# Fitting a minibinder to a SpoIIAA-like protein

A tyrosine marks one edge of the binding site on this target, a SpoIIAA-like protein from Flavobacteriaceae. From that ring, a surface of mixed nonpolar and polar side chains runs across to a methionine. The binder has 64 residues, arranged as two helices joined by a loop. Nothing here is measured: all structures and effects on binding are computed.

Target sequence: MTKIINIDIGYVSIFDNYIIMEIDQGVIVTKEHNQLLVDIVDKFYKDKGVVYISNRKNSYSVNPSVYYETNKIKNIIGLAVVSENGMAVSNAEIEKLFFNKPFEIFSNLEDAKKWANKLYKKMKKN

Starting binder: MSIFQRIRIRILRRIAARLVAQVKPLGKKLLKDLDNEEIDRQLFEVFQQLERVNQRIQDIEESA

Predicted complex (target, then binder):
């Protein structure tokens, strides 16, 4: 982990091959929030591929159409959703339909990190 | 989990399935017309209903 960034809707943890986004309780994630993600990816990863990990510790809402904008971020090579209590699993299965790159759902953060590193290595070999 | 809680979850899962059936066509319509704010609004509204239903299911499961 290189850095933790406070943003107005939560925290972003910067790693070599993935970022971890943890959104505050009660936030509604919309396409306007996608610009924050664009800015962070540009600043810290530039042209490097990165996996986006959504660590859903808090209850918050996502407009699925946000993923149509997230699809446009070329650096994002995949997305993982983590929910330890299963709350996000049913919702994330529907969100997955809106994302056009690798998308996986995990019950714990460590499995998501392992998947992210494997995906990065696979993509880099291309 | 009580028998009443299991019945409530079954009903809620049927409602969730109906909401999923509404979300998918709205997503396809929006993809063909990405600037359509009304379709986007309808999609988000249906998905929020789905989120609320799934939250209720989880609340029952956690209280068991």
């Amino acid at each position: 982990m290189t850095k933790i960034i406070n943003i107005d809707i939560g925290y972003v943890s910067i790693f070599d091959n993935y970022i971890i986004m943890e959104i505050d309780q009660g936030v509604i994630v919309t396409k306007e929030h996608n610009q924050l993600l664009v800015d962070i990816v540009d600043k810290f990863y530039k042209d490097k591929g990165v996996v986006y990990i959504s660590n859903r510790k808090n209850s918050y809402s996502v407009n699925p159409s946000v993923y149509y904008e997230t699809n446009k971020i070329k650096n994002i090579i995949g997305l993982a959703v983590v929910s330890e209590n299963g709350m996000a699993v049913s919702n994330a299965e529907i969100e997955k339909l809106f994302f056009n790159k690798p998308f996986e759902i995990f019950s714990n953060l460590e499995d998501a990190k392992k998947w992210a590193n494997k995906l990065y290595k696979k993509m880099k070999k291309n | 989990m009580s028998i009443f809680q299991r019945i409530r979850i079954r009903i809620l899962r049927r409602i969730a399935a109906r909401l999923v059936a509404q979300v998918k066509p709205l997503g396809k319509k929006l993809l063909k017309d990405l600037d359509n704010e009304e379709i986007d609004r309808q999609l988000f509204e249906v998905f929020q209903q789905l989120e609320r239903v799934n939250q209720r299911i989880q609340d029952i499961e956690e209280s068991a």

The binder's first helix and loop lie against the target's Tyr68, and that helix also meets Ile94, Leu97 and Phe98. The second helix passes from the target's Asn63 and Ser65, over Ile94 and Asn91, to Met87. All mutations are in the binder. Each variant is built on, and compared with, the best design so far, called the incumbent.

## The target's Met87 and the binder's first helix

What is the predicted consequence of Q58N for binding?

Result: Improvement. Binder Gln58 rests against target Met87 and hydrogen-bonds to its backbone. Asparagine, one methylene shorter, keeps the packing but loses the bond, so the contacts alone do not explain the gain. Q58N is carried forward.

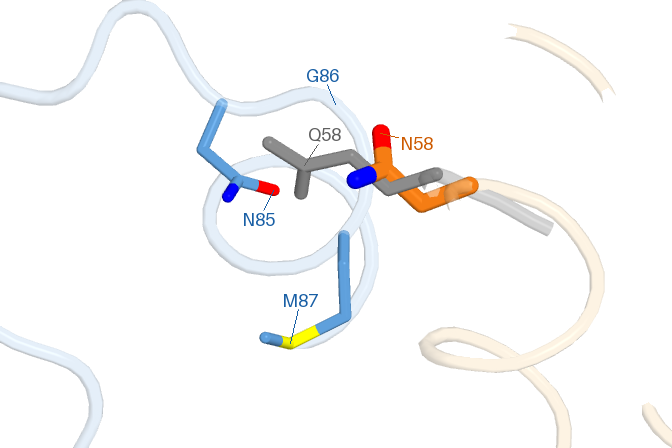
Q58N is shown with the old side chain in gray, the new one in orange, and target Asn85, Gly86 and Met87 in blue. Dashes in these pictures mark polar contacts in a single prediction; the text counts only contacts that most of the models share.

What impact does R13E have on binding strength?

Result: Predicted strength is essentially unaffected. The mutation reverses a charge on the first helix, but neither side chain keeps up a contact with the target. The incumbent stays.

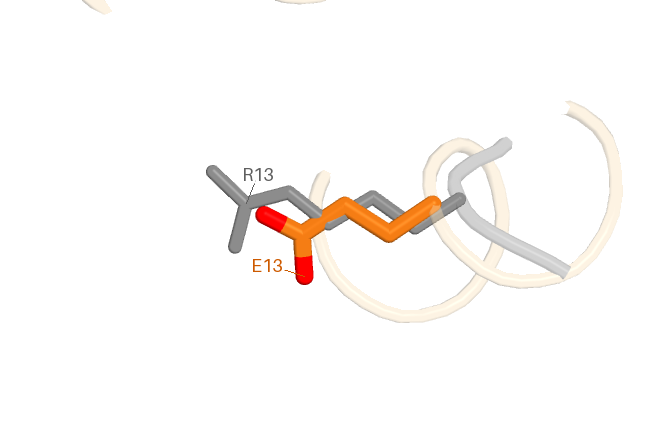
R13E is shown, with no target residue near enough to draw.

Does V23Y/N54V reduce binding?

Result: Yes, predicted binding falls sharply. In the incumbent, Val23 sits against target Phe98, while Asn54 touches target Met87 and hydrogen-bonds to Asn91. The variant cannot be placed reliably on the target, so its contacts are unknown. Tyrosine may be too bulky, and valine's side chain cannot hydrogen-bond, so either could be responsible. Both are dropped.

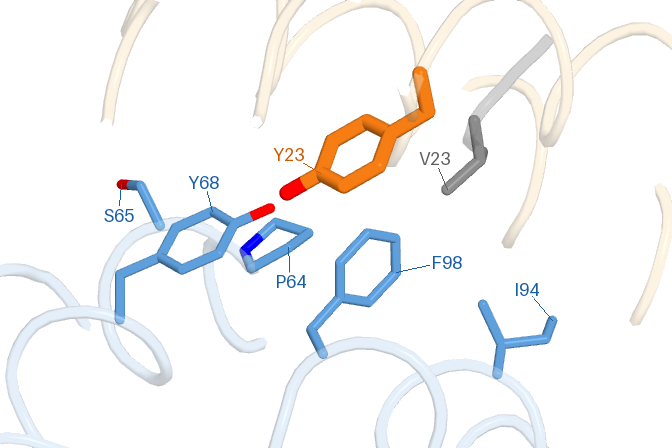
V23Y is shown among target Pro64, Ser65, Tyr68, Ile94 and Phe98.

Does I7R/N54H make this a better binder?

Result: Yes, it is predicted to. Binder His54 preserves the contact with target Met87 and the hydrogen bond to Asn91, and also reaches Ser90. Its ring plausibly offers more packing surface while remaining polar. Binder position 7 has no lasting target contact before or after, though a contribution from it cannot be excluded. Both mutations join the incumbent.

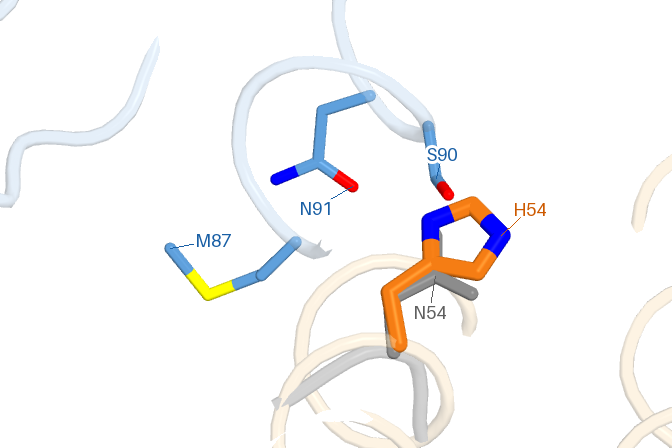
N54H is shown beside target Met87, Ser90 and Asn91.

What is the modelled effect of K28D/I60V on binding?

Result: Negative. Binder residue 28 only grazes target Tyr68 in either form, and binder residue 60 stays out of the interface. Elsewhere, binder Lys24 loses its contact with target Leu97. Aspartate suits helices less well than lysine and may unsettle this stretch, but the two mutations are not separated. Neither is kept.

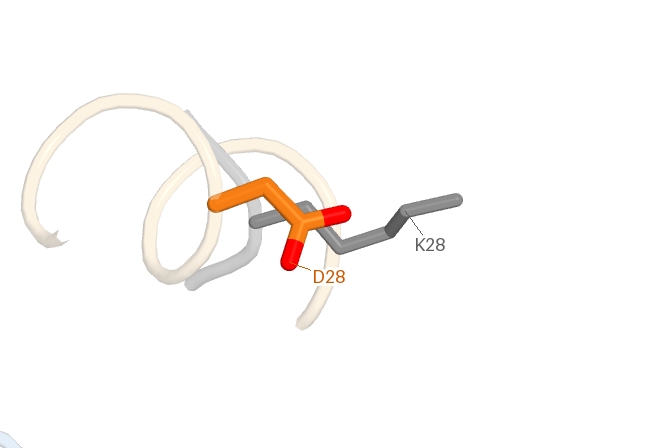
K28D is shown, with no target residue within drawing range.

## The target's Ile94 and the binder's periphery

What is the expected effect of I3P/V20I on binding?

Result: It is expected to have little or none. Binder residue 20 leans on target Ile94 as either valine or isoleucine, both branched and nonpolar. Position 3, near the binder's amino terminus, makes no consistent target contact either way. The incumbent stands.

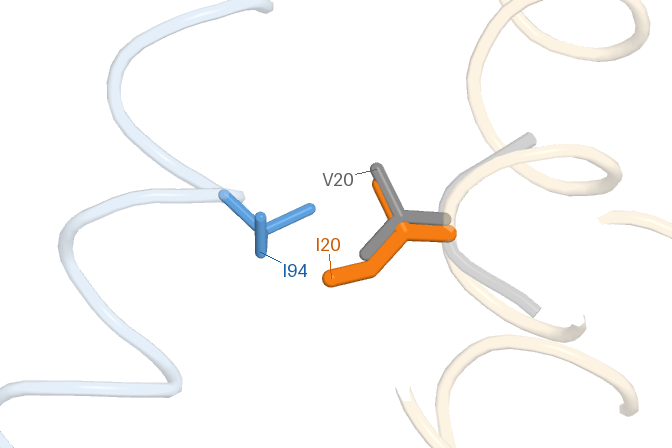
V20I is shown next to target Ile94.

What binding consequence is predicted for I9V/N36D?

Result: None. Binder positions 9, in the first helix, and 36, in the loop, have no regular partner on the target before or after. That probably explains why a smaller side chain and an added charge matter little. Neither is adopted.

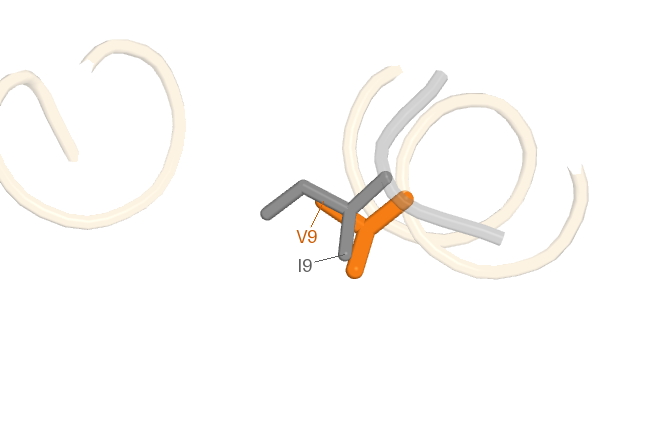
I9V is shown without target residues, none being close enough.

How does S2T/V20I affect binding strength?

Result: Computed strength is about the same. Binder Ile20 again takes over valine's contact with target Ile94, while binder residue 2 remains outside the interface. Two such outcomes suggest that an extra carbon at position 20 is tolerated but adds little. The incumbent keeps Ser2 and Val20.

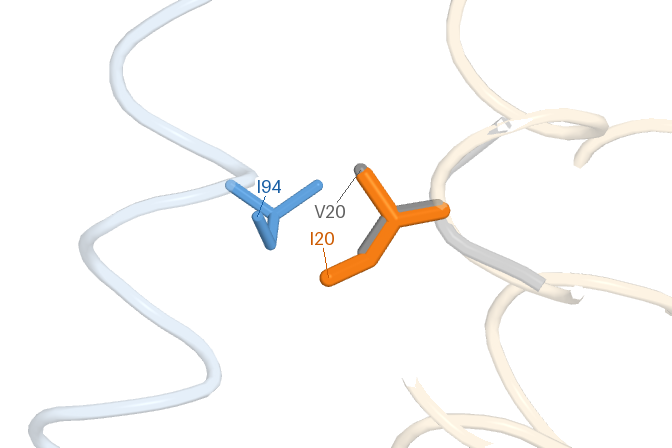
V20I is shown in this variant with target Ile94.

Does P25A/D35E reduce binding?

Result: No, predicted binding increases. Neither binder position holds a contact with the target, before or after, so the contacts offer no explanation. Proline lacks the backbone NH used in helical hydrogen bonds, and alanine may steady the first helix between the residues that meet target Leu97 and Tyr68. The loop mutation could also contribute. Both are carried forward.

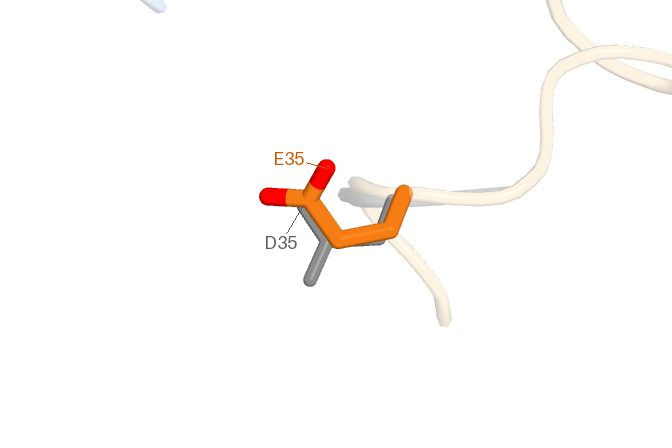
D35E is shown, with no target residue close enough to appear.

## Around the target's Asn63 and Ser65

Does D40T/Q55K make this a better binder?

Result: No, it is predicted to be a much worse one. The incumbent's Asp40 hydrogen-bonds to target Asn63 and Ser65, and its Gln55 lies against target Met87. No dependable bound arrangement emerges for the variant. Threonine may fail to replace the carboxylate's bonds, or lysine's charge may be unwelcome beside the methionine. Both are discarded.

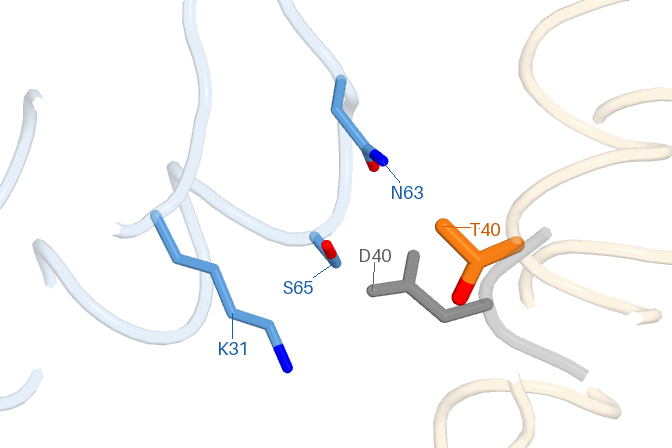
D40T is shown near target Lys31, Asn63 and Ser65.

Briefly, what is the computed effect of V20S/L43F on binding?

Result: Strongly negative. Binder Ser20 scarcely reaches target Ile94, where valine makes a steady contact. Binder Leu43 meets target Phe98, whereas the larger Phe43 also spreads onto Asn63, Pro64 and Ile94.

The first helix changes partners too. Binder Val23 trades target Phe98 for Ile94, binder Lys24 leaves target Leu97 for a salt bridge with Glu93, and binder Gly27 loses its backbone hydrogen bond to target Tyr68. Shrinking one side chain while enlarging another seems to shift the helix, and the new contacts do not make up for it. The incumbent remains.

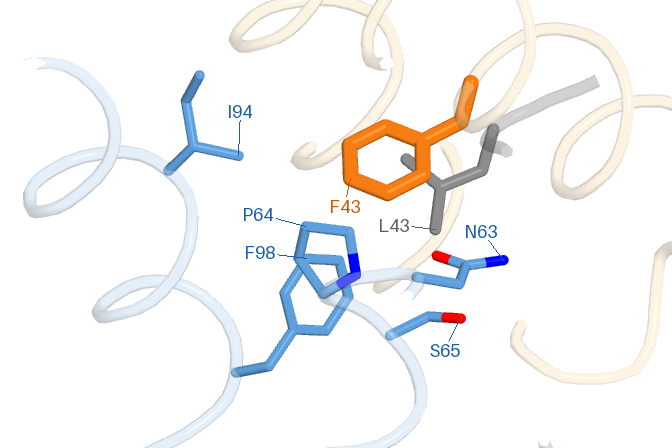
L43F is shown among target Asn63, Pro64, Ser65, Ile94 and Phe98.

What is L31M/D40N expected to do to binding?

Result: It is expected to diminish it. Binder Met31 touches target Tyr68 as leucine does, and binder Asn40 retains the hydrogen bonds to target Asn63 and Ser65. With the same partners, the cause is uncertain. Aspartate's charge may strengthen those bonds or attract target Lys31, its salt-bridge partner in the starting design. Alternatively, flexible methionine may fit the tyrosine less well. Neither mutation is retained.

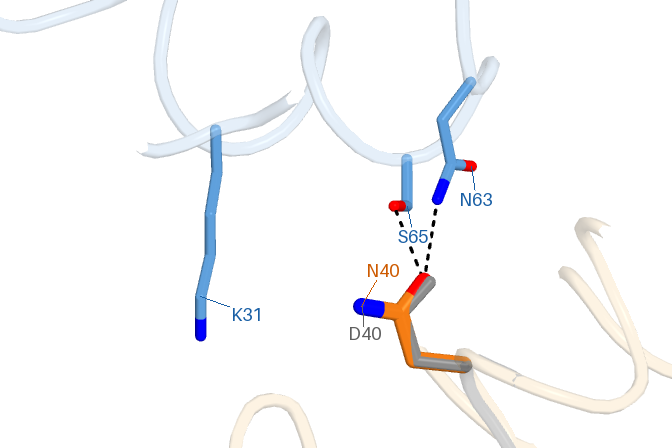
D40N is shown with target Lys31, Asn63 and Ser65.

## Along the binder's second helix

What is the modelled binding consequence of H54N/N58Q?

Result: Decline. Both binder positions revert to their starting residues. Asn54 keeps target Met87 and Asn91 but loses Ser90. The incumbent's Asn58 now hydrogen-bonds to the backbone of target Gly86, whereas Gln58 bonds to that of Met87. The loss agrees with the earlier gains involving these positions, without showing each one's share. His54 and Asn58 stay.

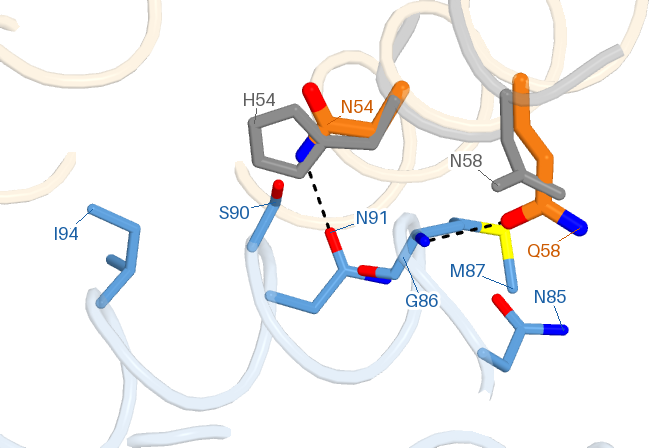
H54N/N58Q is shown beside target Asn85, Gly86, Met87, Ser90, Asn91 and Ile94.

What impact does L50E have on binding strength?

Result: Predicted strength decreases greatly. Binder Glu50 still touches target Ile94, but putting a carboxylate in leucine's place probably costs it contact with water, with no polar partner in return. Further along, binder His54 loses its bond to target Asn91, and binder Asn58 its packing against target Met87. A new contact between binder Leu43 and target Pro64 does not compensate. Here a single mutation accounts for the loss, and Leu50 is retained.

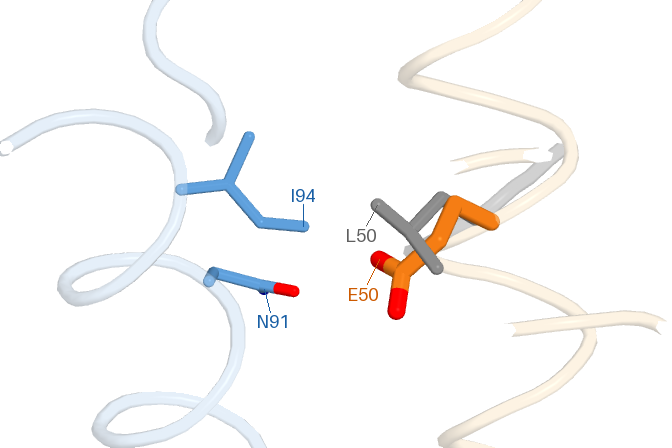
L50E is shown next to target Asn91 and Ile94.

Does R56E/N58Q reduce binding?

Result: No, predicted binding holds. Binder residue 56 has no stable target contact in either form. Binder Gln58 keeps asparagine's packing against target Met87 and its bond to the Gly86 backbone, and adds one to the Met87 backbone. Asparagine's earlier advantage may therefore depend on its neighbours. This also points to His54 in the H54N/N58Q decline, although R56E could be masking a cost here. The incumbent is unchanged.

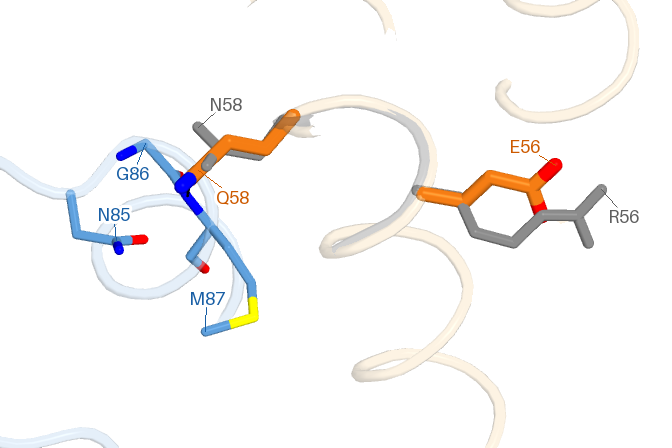
R56E/N58Q is shown with target Asn85, Gly86 and Met87.

Does D40M/H54M make this a better binder?

Result: No, it is modelled as a far worse one. In the incumbent, Asp40 bonds to target Asn63 and Ser65, and His54 bonds to target Asn91 while touching Met87 and Ser90. The variant's placement is too uncertain to assign contacts. Methionine is a poor hydrogen-bond partner, so the helix plausibly loses polar attachments toward both ends. Neither mutation is kept.

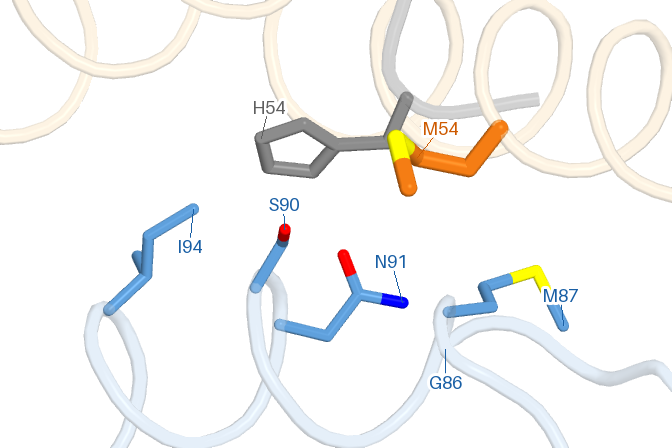
H54M is shown among target Gly86, Met87, Ser90, Asn91 and Ile94.

In short, what is the predicted effect of D40P/F47Y on binding?

Result: Strongly negative. Binder Asp40's bonds to target Asn63 and Ser65 give way to a bond from the Pro40 backbone to Asn63. Binder Phe47 nestles among target Pro64, Asn91 and Ile94, while Tyr47 packs with Pro64, Ile94 and Glu95 and hydrogen-bonds to Glu95 and the Asn91 backbone. Binder Leu34 also loses touch with target Tyr68. Losing the carboxylate, constraining the backbone or accommodating the hydroxyl could each outweigh the new bonds. The variant is set aside.

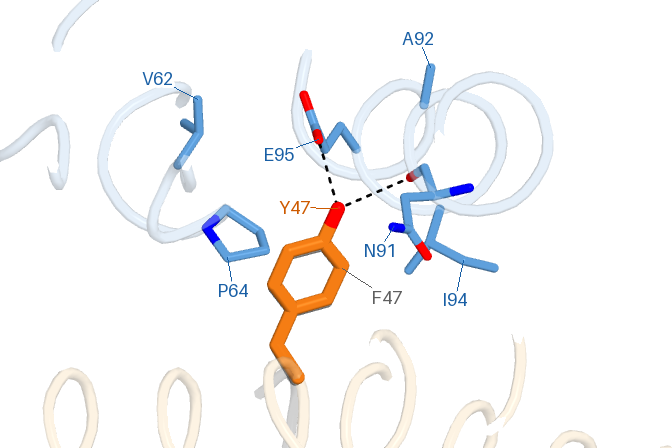
F47Y is shown among target Val62, Pro64, Asn91, Ala92, Ile94 and Glu95.

## The whole interface

The best design carries I7R/P25A/D35E/N54H/Q58N. It is predicted to bind far better than the starting design, and its interface is modelled with confidence.

Final binder: MSIFQRRRIRILRRIAARLVAQVKALGKKLLKDLENEEIDRQLFEVFQQLERVHQRINDIEESA

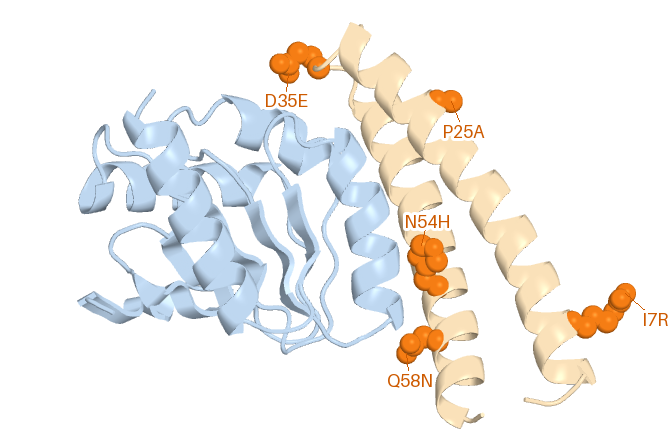
The final complex is shown with the target in pale blue, the binder in pale orange, and side chains that differ from the start as orange spheres.

The predictions favor a nonpolar centre flanked by hydrogen bonds. Binder Val20, Phe47 and Leu50 cover target Ile94, with isoleucine also tolerated at position 20. Binder Val23 and Leu43 meet target Phe98, while binder Leu30, Leu31, Leu34 and the Gly27 backbone engage target Tyr68.

On the polar flanks, they favor aspartate at binder position 40 for target Asn63 and Ser65. Every variant replacing it fares worse, though each carries a second mutation. Near target Gly86, Met87 and Asn91, they favor histidine at binder position 54 and an amide at 58. Away from the interface, the binder's Ala25 and Glu35 are favored as a pair.

The clearest thing to avoid is a negative charge at binder position 50. With less certainty, the paired mutations argue against aromatic bulk at 23 or 43, a small polar residue at 20, and nonpolar side chains at 40 or 54.